# Antibody Fv design against a Hyphomicrobiales DNA-binding protein

Target: MSETQKLLREIEEFVRVSPMSETTFGRKAVNDGKLVPRLRAGGSVTLEKAADIRRFIAANAATVAGHSPAVSANRDAEITGGAA

Starting Fv, numbered sequentially along each chain: VH: EVKLQQSGAELVKPGASVKLSCTASGFSVTDHIMHWVKQRPGQGLEWIGRIHAKFGSIKYDPKFQGKATITVDMYSNIAYLRLTSLTSEDTAVYYCGREEHRLPGDLWGAGTTVTVSS VL: DIELTQSPSSVPVTLGESVSISCRSSTSLLDENGRNRLYWFLQRPGQSPQLLIYYASNRYSGVSDRFSGSGSGTDFTLRISRVEAGDFGVYYCLQAIKGSDTFGSGTKLEIK

In silico complex, binder last:
Amino acid sequence: MSETQKLLREIEEFVRVSPMSETTFGRKAVNDGKLVPRLRAGGSVTLEKAADIRRFIAANAATVAGHSPAVSANRDAEITGGAA
Amino acid sequence: EVKLQQSGAELVKPGASVKLSCTASGFSVTDHIMHWVKQRPGQGLEWIGRIHAKFGSIKYDPKFQGKATITVDMYSNIAYLRLTSLTSEDTAVYYCGREEHRLPGDLWGAGTTVTVSS
Amino acid sequence: DIELTQSPSSVPVTLGESVSISCRSSTSLLDENGRNRLYWFLQRPGQSPQLLIYYASNRYSGVSDRFSGSGSGTDFTLRISRVEAGDFGVYYCLQAIKGSDTFGSGTKLEIK
Repeated sequence: MSETQKLLREIEEFVRVSPMSETTFGRKAVNDGKLVPRLRAGGSVTLEKAADIRRFIAANAATVAGHSPAVSANRDAEITGGAA
Repeated sequence: EVKLQQSGAELVKPGASVKLSCTASGFSVTDHIMHWVKQRPGQGLEWIGRIHAKFGSIKYDPKFQGKATITVDMYSNIAYLRLTSLTSEDTAVYYCGREEHRLPGDLWGAGTTVTVSS
Repeated sequence: DIELTQSPSSVPVTLGESVSISCRSSTSLLDENGRNRLYWFLQRPGQSPQLLIYYASNRYSGVSDRFSGSGSGTDFTLRISRVEAGDFGVYYCLQAIKGSDTFGSGTKLEIK
């Protein structure tokens, strides 16, 4: 898998669970609403833009998850395994 | 081998709660969306919800809000479904399924039968 | 709230015949990239569901070419050519475009 294909997969995985569209993702991450289609068509981005995209994903994953339940490296996603 | 192993059958009383497990082998539950699906005897498939543990994303069908809770234990590599305030309407087979890169249900567990009986 | 309507609810079929199964969505399932987020599953009696078709028309790995999917937007068809004994069971469509996922009500393929 090429570096561009790896980046595209990372974007698609995030967008799958995000309320934002691919167009909104591209616009907010790198000011390019056509980002995702261009990557699918074999386009590329600079190393700087690729880093910006990854930082955007990281920042928005943490923010969407709230104060952090899913971002702790060793944290069990089962926050409340209470008696039922 | 890539597989999902579901916990055994449950016989429970009305008003109780139950926690069903789905253990993944050959992949990490944090790297995939995990789905839960209900099927009542003789009825169709009902989507309950999904979790993507990597992003802390959980989505439920509104019908199951307050009934179902989906969690993941990343250390043991297990997805869980907790059902509360059980009634006869909760008698069903519950399946877990994996989603490989926008292919929901590319891998399924064998299902866990829950029978709610007085 | 996306509804999937499958028809018929059941269809008796003779071995070797071909059959078509319909799934209609209340809302277009085309995503912004022109992909239909519509999937077909088979559940044989006593078994878990299995994925047959993804993105409306792509066969999943290992699925016989006797299965073909077609349609776009809101109207989708699964065709089963030369029905074999292993094809009997219940067929479900699933939408996964955005928000909650939804199964259709199912179409039961029965021996005539």

All structures and binding changes here were computed for each variant, not measured.

## Heavy-chain CDR-H2 and the surface around target Val17

The first variant combined heavy-chain F55S and S57T with light-chain E32F. Phe55 had rested against target Glu13, Phe14, Val17 and Ile57, Ser57 had touched Val17, and Glu32 had hydrogen-bonded to target Glu22 and Thr23. In predicted binding, this was a step backward from the starting design, which remained the parent. The variant could not be placed reliably, perhaps because it gave up both aromatic packing and hydrogen bonds.

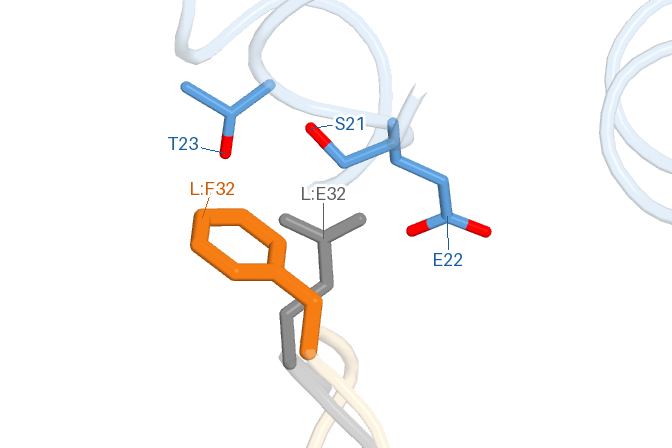
Light-chain E32F is overlaid on the parent's pose, with the old side chain gray, the new one orange, and target Ser21, Glu22 and Thr23 blue. Dashes in these pictures mark polar contacts in a single prediction; the text counts only contacts that most of the models share.

Heavy-chain A53L and S57A came with light-chain G99Q. Of the old residues, only Ser57 had a steady contact, with target Val17. Judged against the parent, the set improved predicted binding and was carried forward. In a shifted pose, Leu53 reached target Ile79, Ala57 stayed on Val17, and Gln99 met target Ser18 and Pro19. The added packing may have outweighed the loss of a salt bridge between heavy-chain Lys54 and target Glu13.

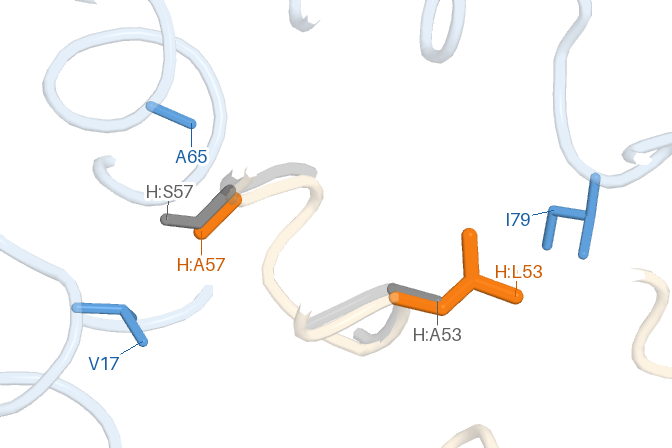
Heavy-chain S57A and A53L are shown with target Val17, Ala65 and Ile79.

Heavy-chain F55N alone replaced the ring lying against target Glu13, Phe14, Val17, Ile57 and now Ala61. Predicted binding deteriorated sharply, and the parent was kept. No dependable pose emerged. A small polar amide probably could not cover this largely nonpolar patch.

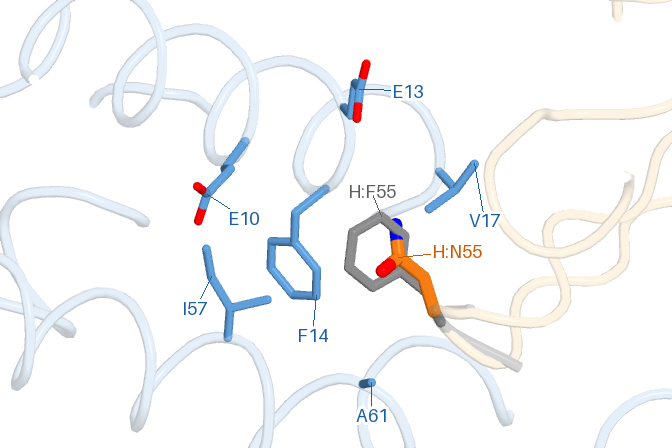
Heavy-chain F55N is overlaid on the parent's pose near target Glu13, Phe14, Val17 and Ile57.

Heavy-chain F55M and H101Q were paired with light-chain Q99L. Phe55 had covered the same patch, His101 had touched target Arg9 and hydrogen-bonded to Glu12, and Gln99 had met target Ser18 and Pro19. Modelled affinity fell, and the set was dropped. The new contacts were uncertain. Methionine may be a poor substitute for a flat ring, but either of the other substitutions could have been responsible.

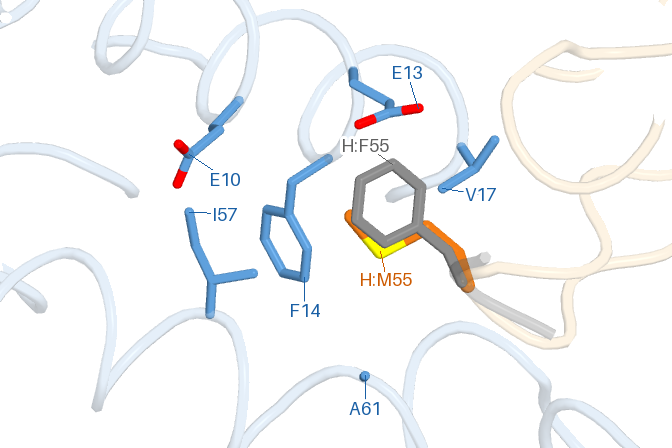
Heavy-chain F55M is shown with target Glu13, Phe14, Val17 and Ile57.

Heavy-chain H52F changed a histidine that leaned on target Val17. In predicted binding it was an improvement, and it became the parent. Phe52 touched both target Glu13 and Val17, and the adjusted pose restored the heavy-chain Lys54 salt bridge to Glu13. A nonpolar ring likely suited the valine better than histidine had.

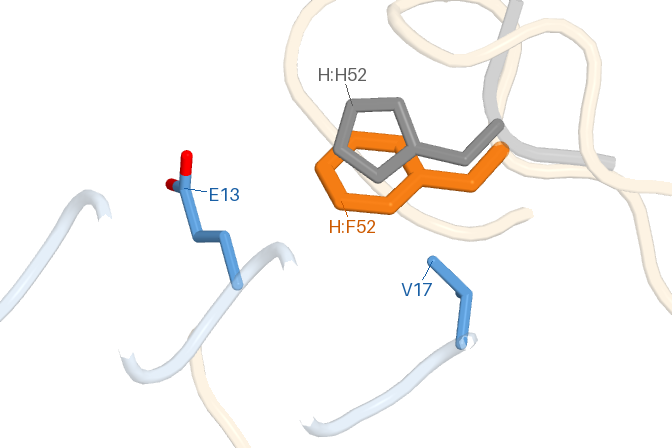
Heavy-chain H52F is shown with target Glu13 and Val17.

The next variant carried heavy-chain F52W and K54H with light-chain R35N. Phe52 had lain on target Glu13 and Val17, Lys54 had paired with Glu13, and Arg35 had sat near target Arg40. Together they conferred greatly diminished predicted binding and were discarded. The complex could not be modelled with confidence. Tryptophan's bulk or the loss of lysine's charge were plausible causes, though neither was isolated.

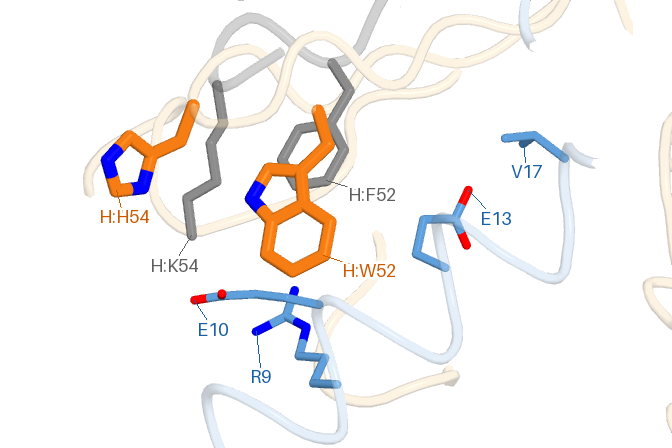
Heavy-chain F52W and K54H are shown with target Arg9, Glu10, Glu13 and Val17.

Heavy-chain F52R alone put a positive charge where the ring had met target Glu13 and Val17. Computed binding deteriorated severely, so Phe52 stayed. No reliable arrangement was found. Despite the nearby glutamate, covering the valine seemed to matter more here than offering a complementary charge.

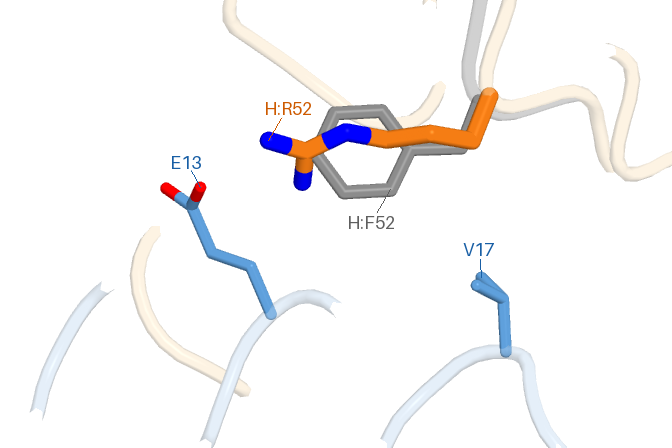
Heavy-chain F52R is overlaid on the parent's pose beside target Glu13 and Val17.

## Charges around target Arg16 and Arg40

Light-chain D101E lengthened an acid that formed a salt bridge with target Arg16. Predicted affinity rose, and the substitution was retained. Glu101 kept the bridge as the pose moved, while light-chain Gln99 left target Pro19 and hydrogen-bonded to the Arg16 backbone. The extra methylene may have let the charges pair in a more comfortable geometry.

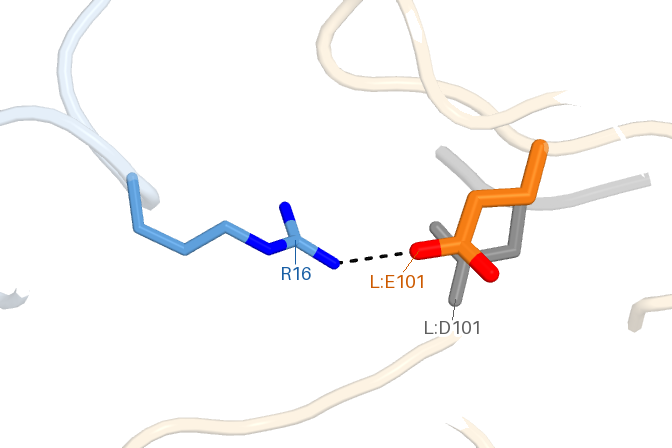
Light-chain D101E is shown with target Arg16.

Heavy-chain H35Y, A57L and E99R followed. His35 had grazed target Arg16, Ala57 had contacted target Val17 and Val64, and Glu99 had formed another salt bridge to Arg16. In predicted binding this was a large step backward, and the parent stood. The variant had no trustworthy pose. Turning attraction to Arg16 into repulsion was a likely cause, although the two other enlarged side chains could have added crowding.

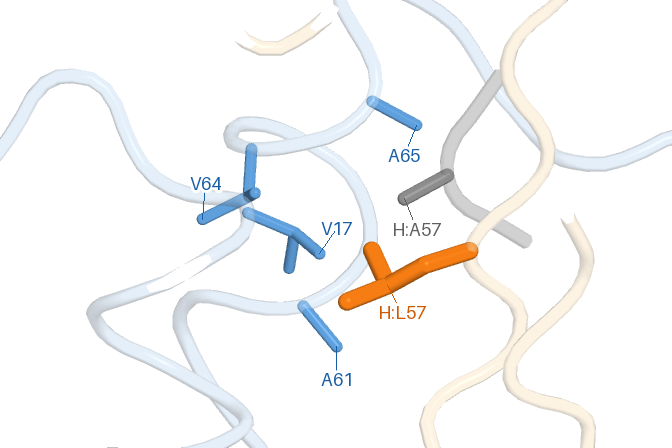
Heavy-chain A57L is shown with target Val17, Ala61, Val64 and Ala65.

Heavy-chain S28T and P104V were combined with light-chain R35D. Ser28 and Pro104 had lacked consistent target contacts, while Arg35 had lain near the similarly charged target Arg40. The combination conferred improved predicted binding and became the parent. Val104 brushed target Arg16, and neither Thr28 nor Asp35 engaged steadily. As the pose shifted, light-chain Asn33 gained a hydrogen bond to target Arg40 and heavy-chain Thr71 reached target Thr80, though light-chain Gln99 lost its bond to Arg16. Relief of charge repulsion may have helped, but no substitution was tested alone.

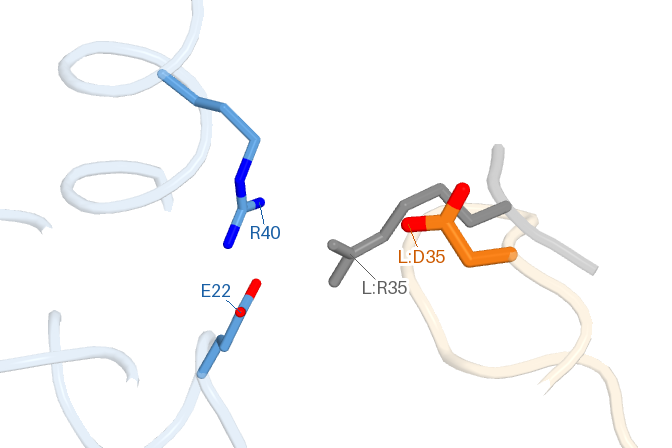
Light-chain R35D is shown with target Glu22 and Arg40.

## The Arg16–Val17 site on the target and its periphery

Heavy-chain F55L and E99N came with light-chain A96P. Phe55 had covered target Glu13, Phe14, Val17 and Ile57, Glu99 had paired with target Arg16, and Ala96 had only skimmed that arginine. Modelled binding deteriorated greatly, and the set was rejected. Its placement was uncertain. Removing both a ring and a salt bridge probably hurt, and proline may also have distorted CDR-L3.

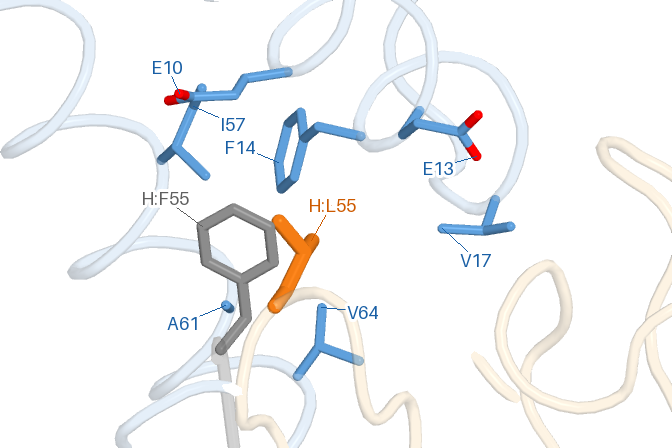
Heavy-chain F55L is shown with target Glu13, Phe14, Val17 and Ile57.

Light-chain Y60F removed a hydroxyl from a CDR-L2 residue with no persistent target contact. Expected affinity stayed about where it was, so the parent was kept. The pose moved, but Phe60 also remained out of contact, which probably explained the indifference.

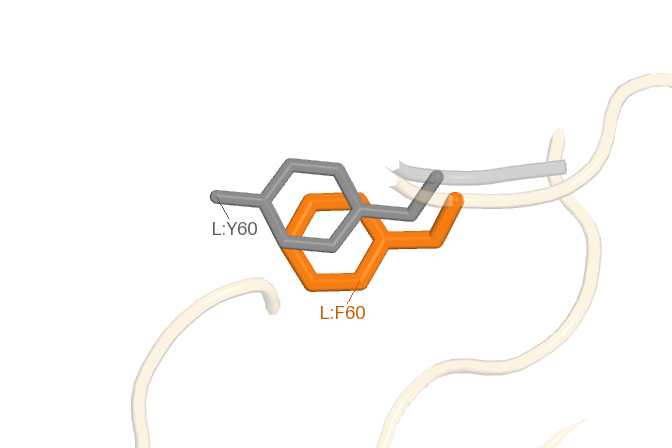
Light-chain Y60F is shown with no target residue near enough to draw.

Heavy-chain L53A, G56R and A57S were tried together. Leu53 had rested on target Ile79, Gly56 had grazed target Ala65 and Ile79, and Ala57 had touched target Val17. In predicted binding this was neither a clear gain nor a loss, and the parent stayed. Ala53 lost Ile79, but Arg56 lay against it and formed a backbone-to-backbone hydrogen bond with target Gly66. Ser57 kept Val17 and bonded to the target Val64 backbone. The gains and losses may have cancelled.

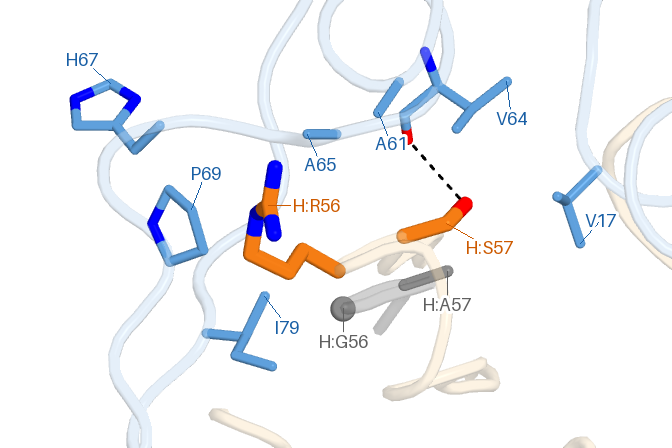
Heavy-chain A57S and G56R are shown with target Val17, Val64, Ala65 and Ile79.

Another variant carried heavy-chain R50L, F52E and F55K. Arg50 had sat near target Arg16, both rings had covered target Glu13 and Val17, and Phe55 had also reached target Phe14 and Ile57. Against the parent, these conferred far weaker predicted binding and were dropped. No convincing pose was obtained. Placing charges on the nonpolar patch probably cost more than any relief of repulsion near Arg16.

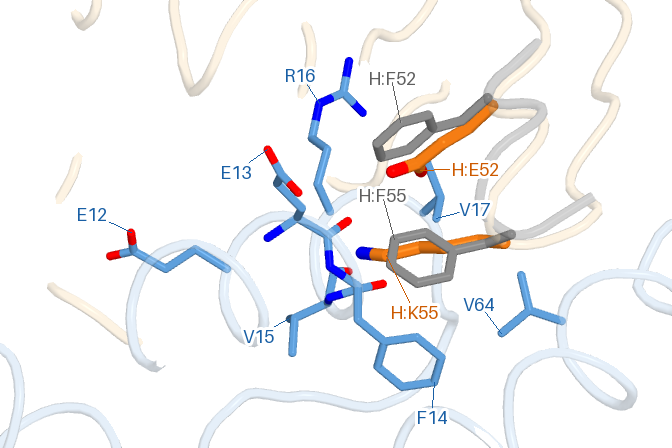
Heavy-chain F55K and F52E are overlaid on the parent's pose near target Glu13, Phe14, Arg16 and Val17.

Heavy-chain I33L was combined with L53A and A57S on the same chain. Ile33 had contacted target Arg16 and Val17, Leu53 had met target Ile79, and Ala57 had touched Val17. Predicted binding remained comparable, leaving the parent unchanged. Leu33 and Ser57 preserved their positions' contacts, while Ala53 lost Ile79. Heavy-chain Phe55 gained target Val64, and heavy-chain Arg102 traded its salt bridge with target Glu12 for simple packing. Leu53 therefore appeared dispensable in this setting.

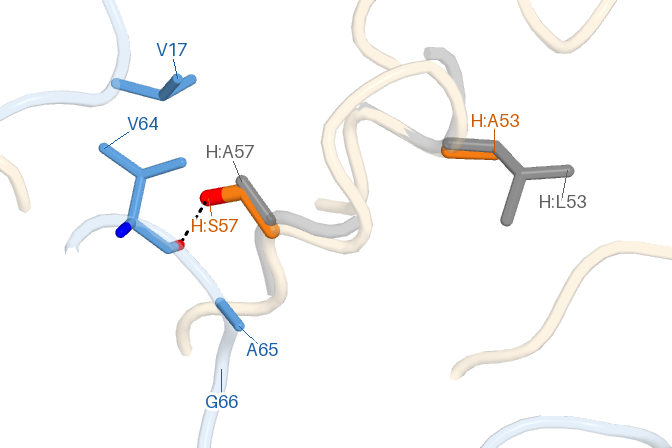
Heavy-chain A57S and L53A are shown near target Val17, Val64, Ala65 and Gly66, with the parent overlaid on the new pose.

## The whole interface

The best design carried heavy-chain S28T, H52F, A53L, S57A and P104V with light-chain R35D, G99Q and D101E. Its predicted binding was far better than the starting design's, and its interface was modelled with moderate confidence.

Final Fv: VH: EVKLQQSGAELVKPGASVKLSCTASGFTVTDHIMHWVKQRPGQGLEWIGRIFLKFGAIKYDPKFQGKATITVDMYSNIAYLRLTSLTSEDTAVYYCGREEHRLVGDLWGAGTTVTVSS VL: DIELTQSPSSVPVTLGESVSISCRSSTSLLDENGDNRLYWFLQRPGQSPQLLIYYASNRYSGVSDRFSGSGSGTDFTLRISRVEAGDFGVYYCLQAIKQSETFGSGTKLEIK

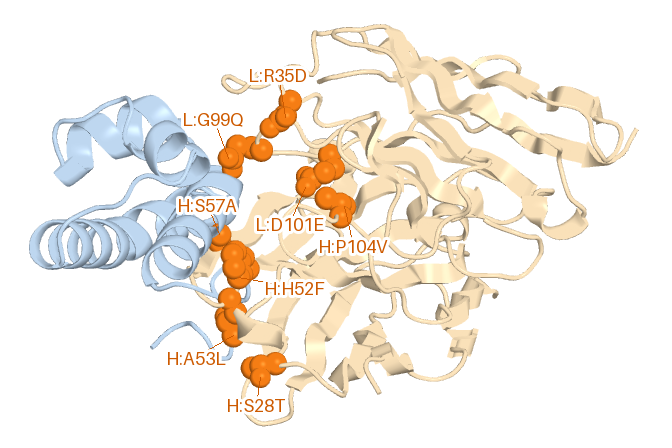
The final complex is shown with the target pale blue, the binder pale orange, and side chains that differ from the start as orange spheres.

The predictions favored phenylalanine at heavy-chain positions 52 and 55, covering the target surface around Val17, with a small alanine or serine at 57. They also favored glutamates at heavy-chain 99 and light-chain 101 facing target Arg16. Around this core, the best design kept heavy-chain Lys54 paired with target Glu13, heavy-chain Glu100 and His101 on target Arg9 and Glu12, and polar light-chain residues 32 and 33 bonded to target Glu22, Thr23 and Arg40.

The clearest things to avoid were arginine at heavy-chain 52 and asparagine at 55, and every variant that replaced Phe55 was predicted to bind worse. Combined substitutions suggested, less firmly, that a binder should avoid bulk at heavy-chain 57, loss of the acid at heavy-chain 99, and a positive charge at light-chain 35 near target Arg40.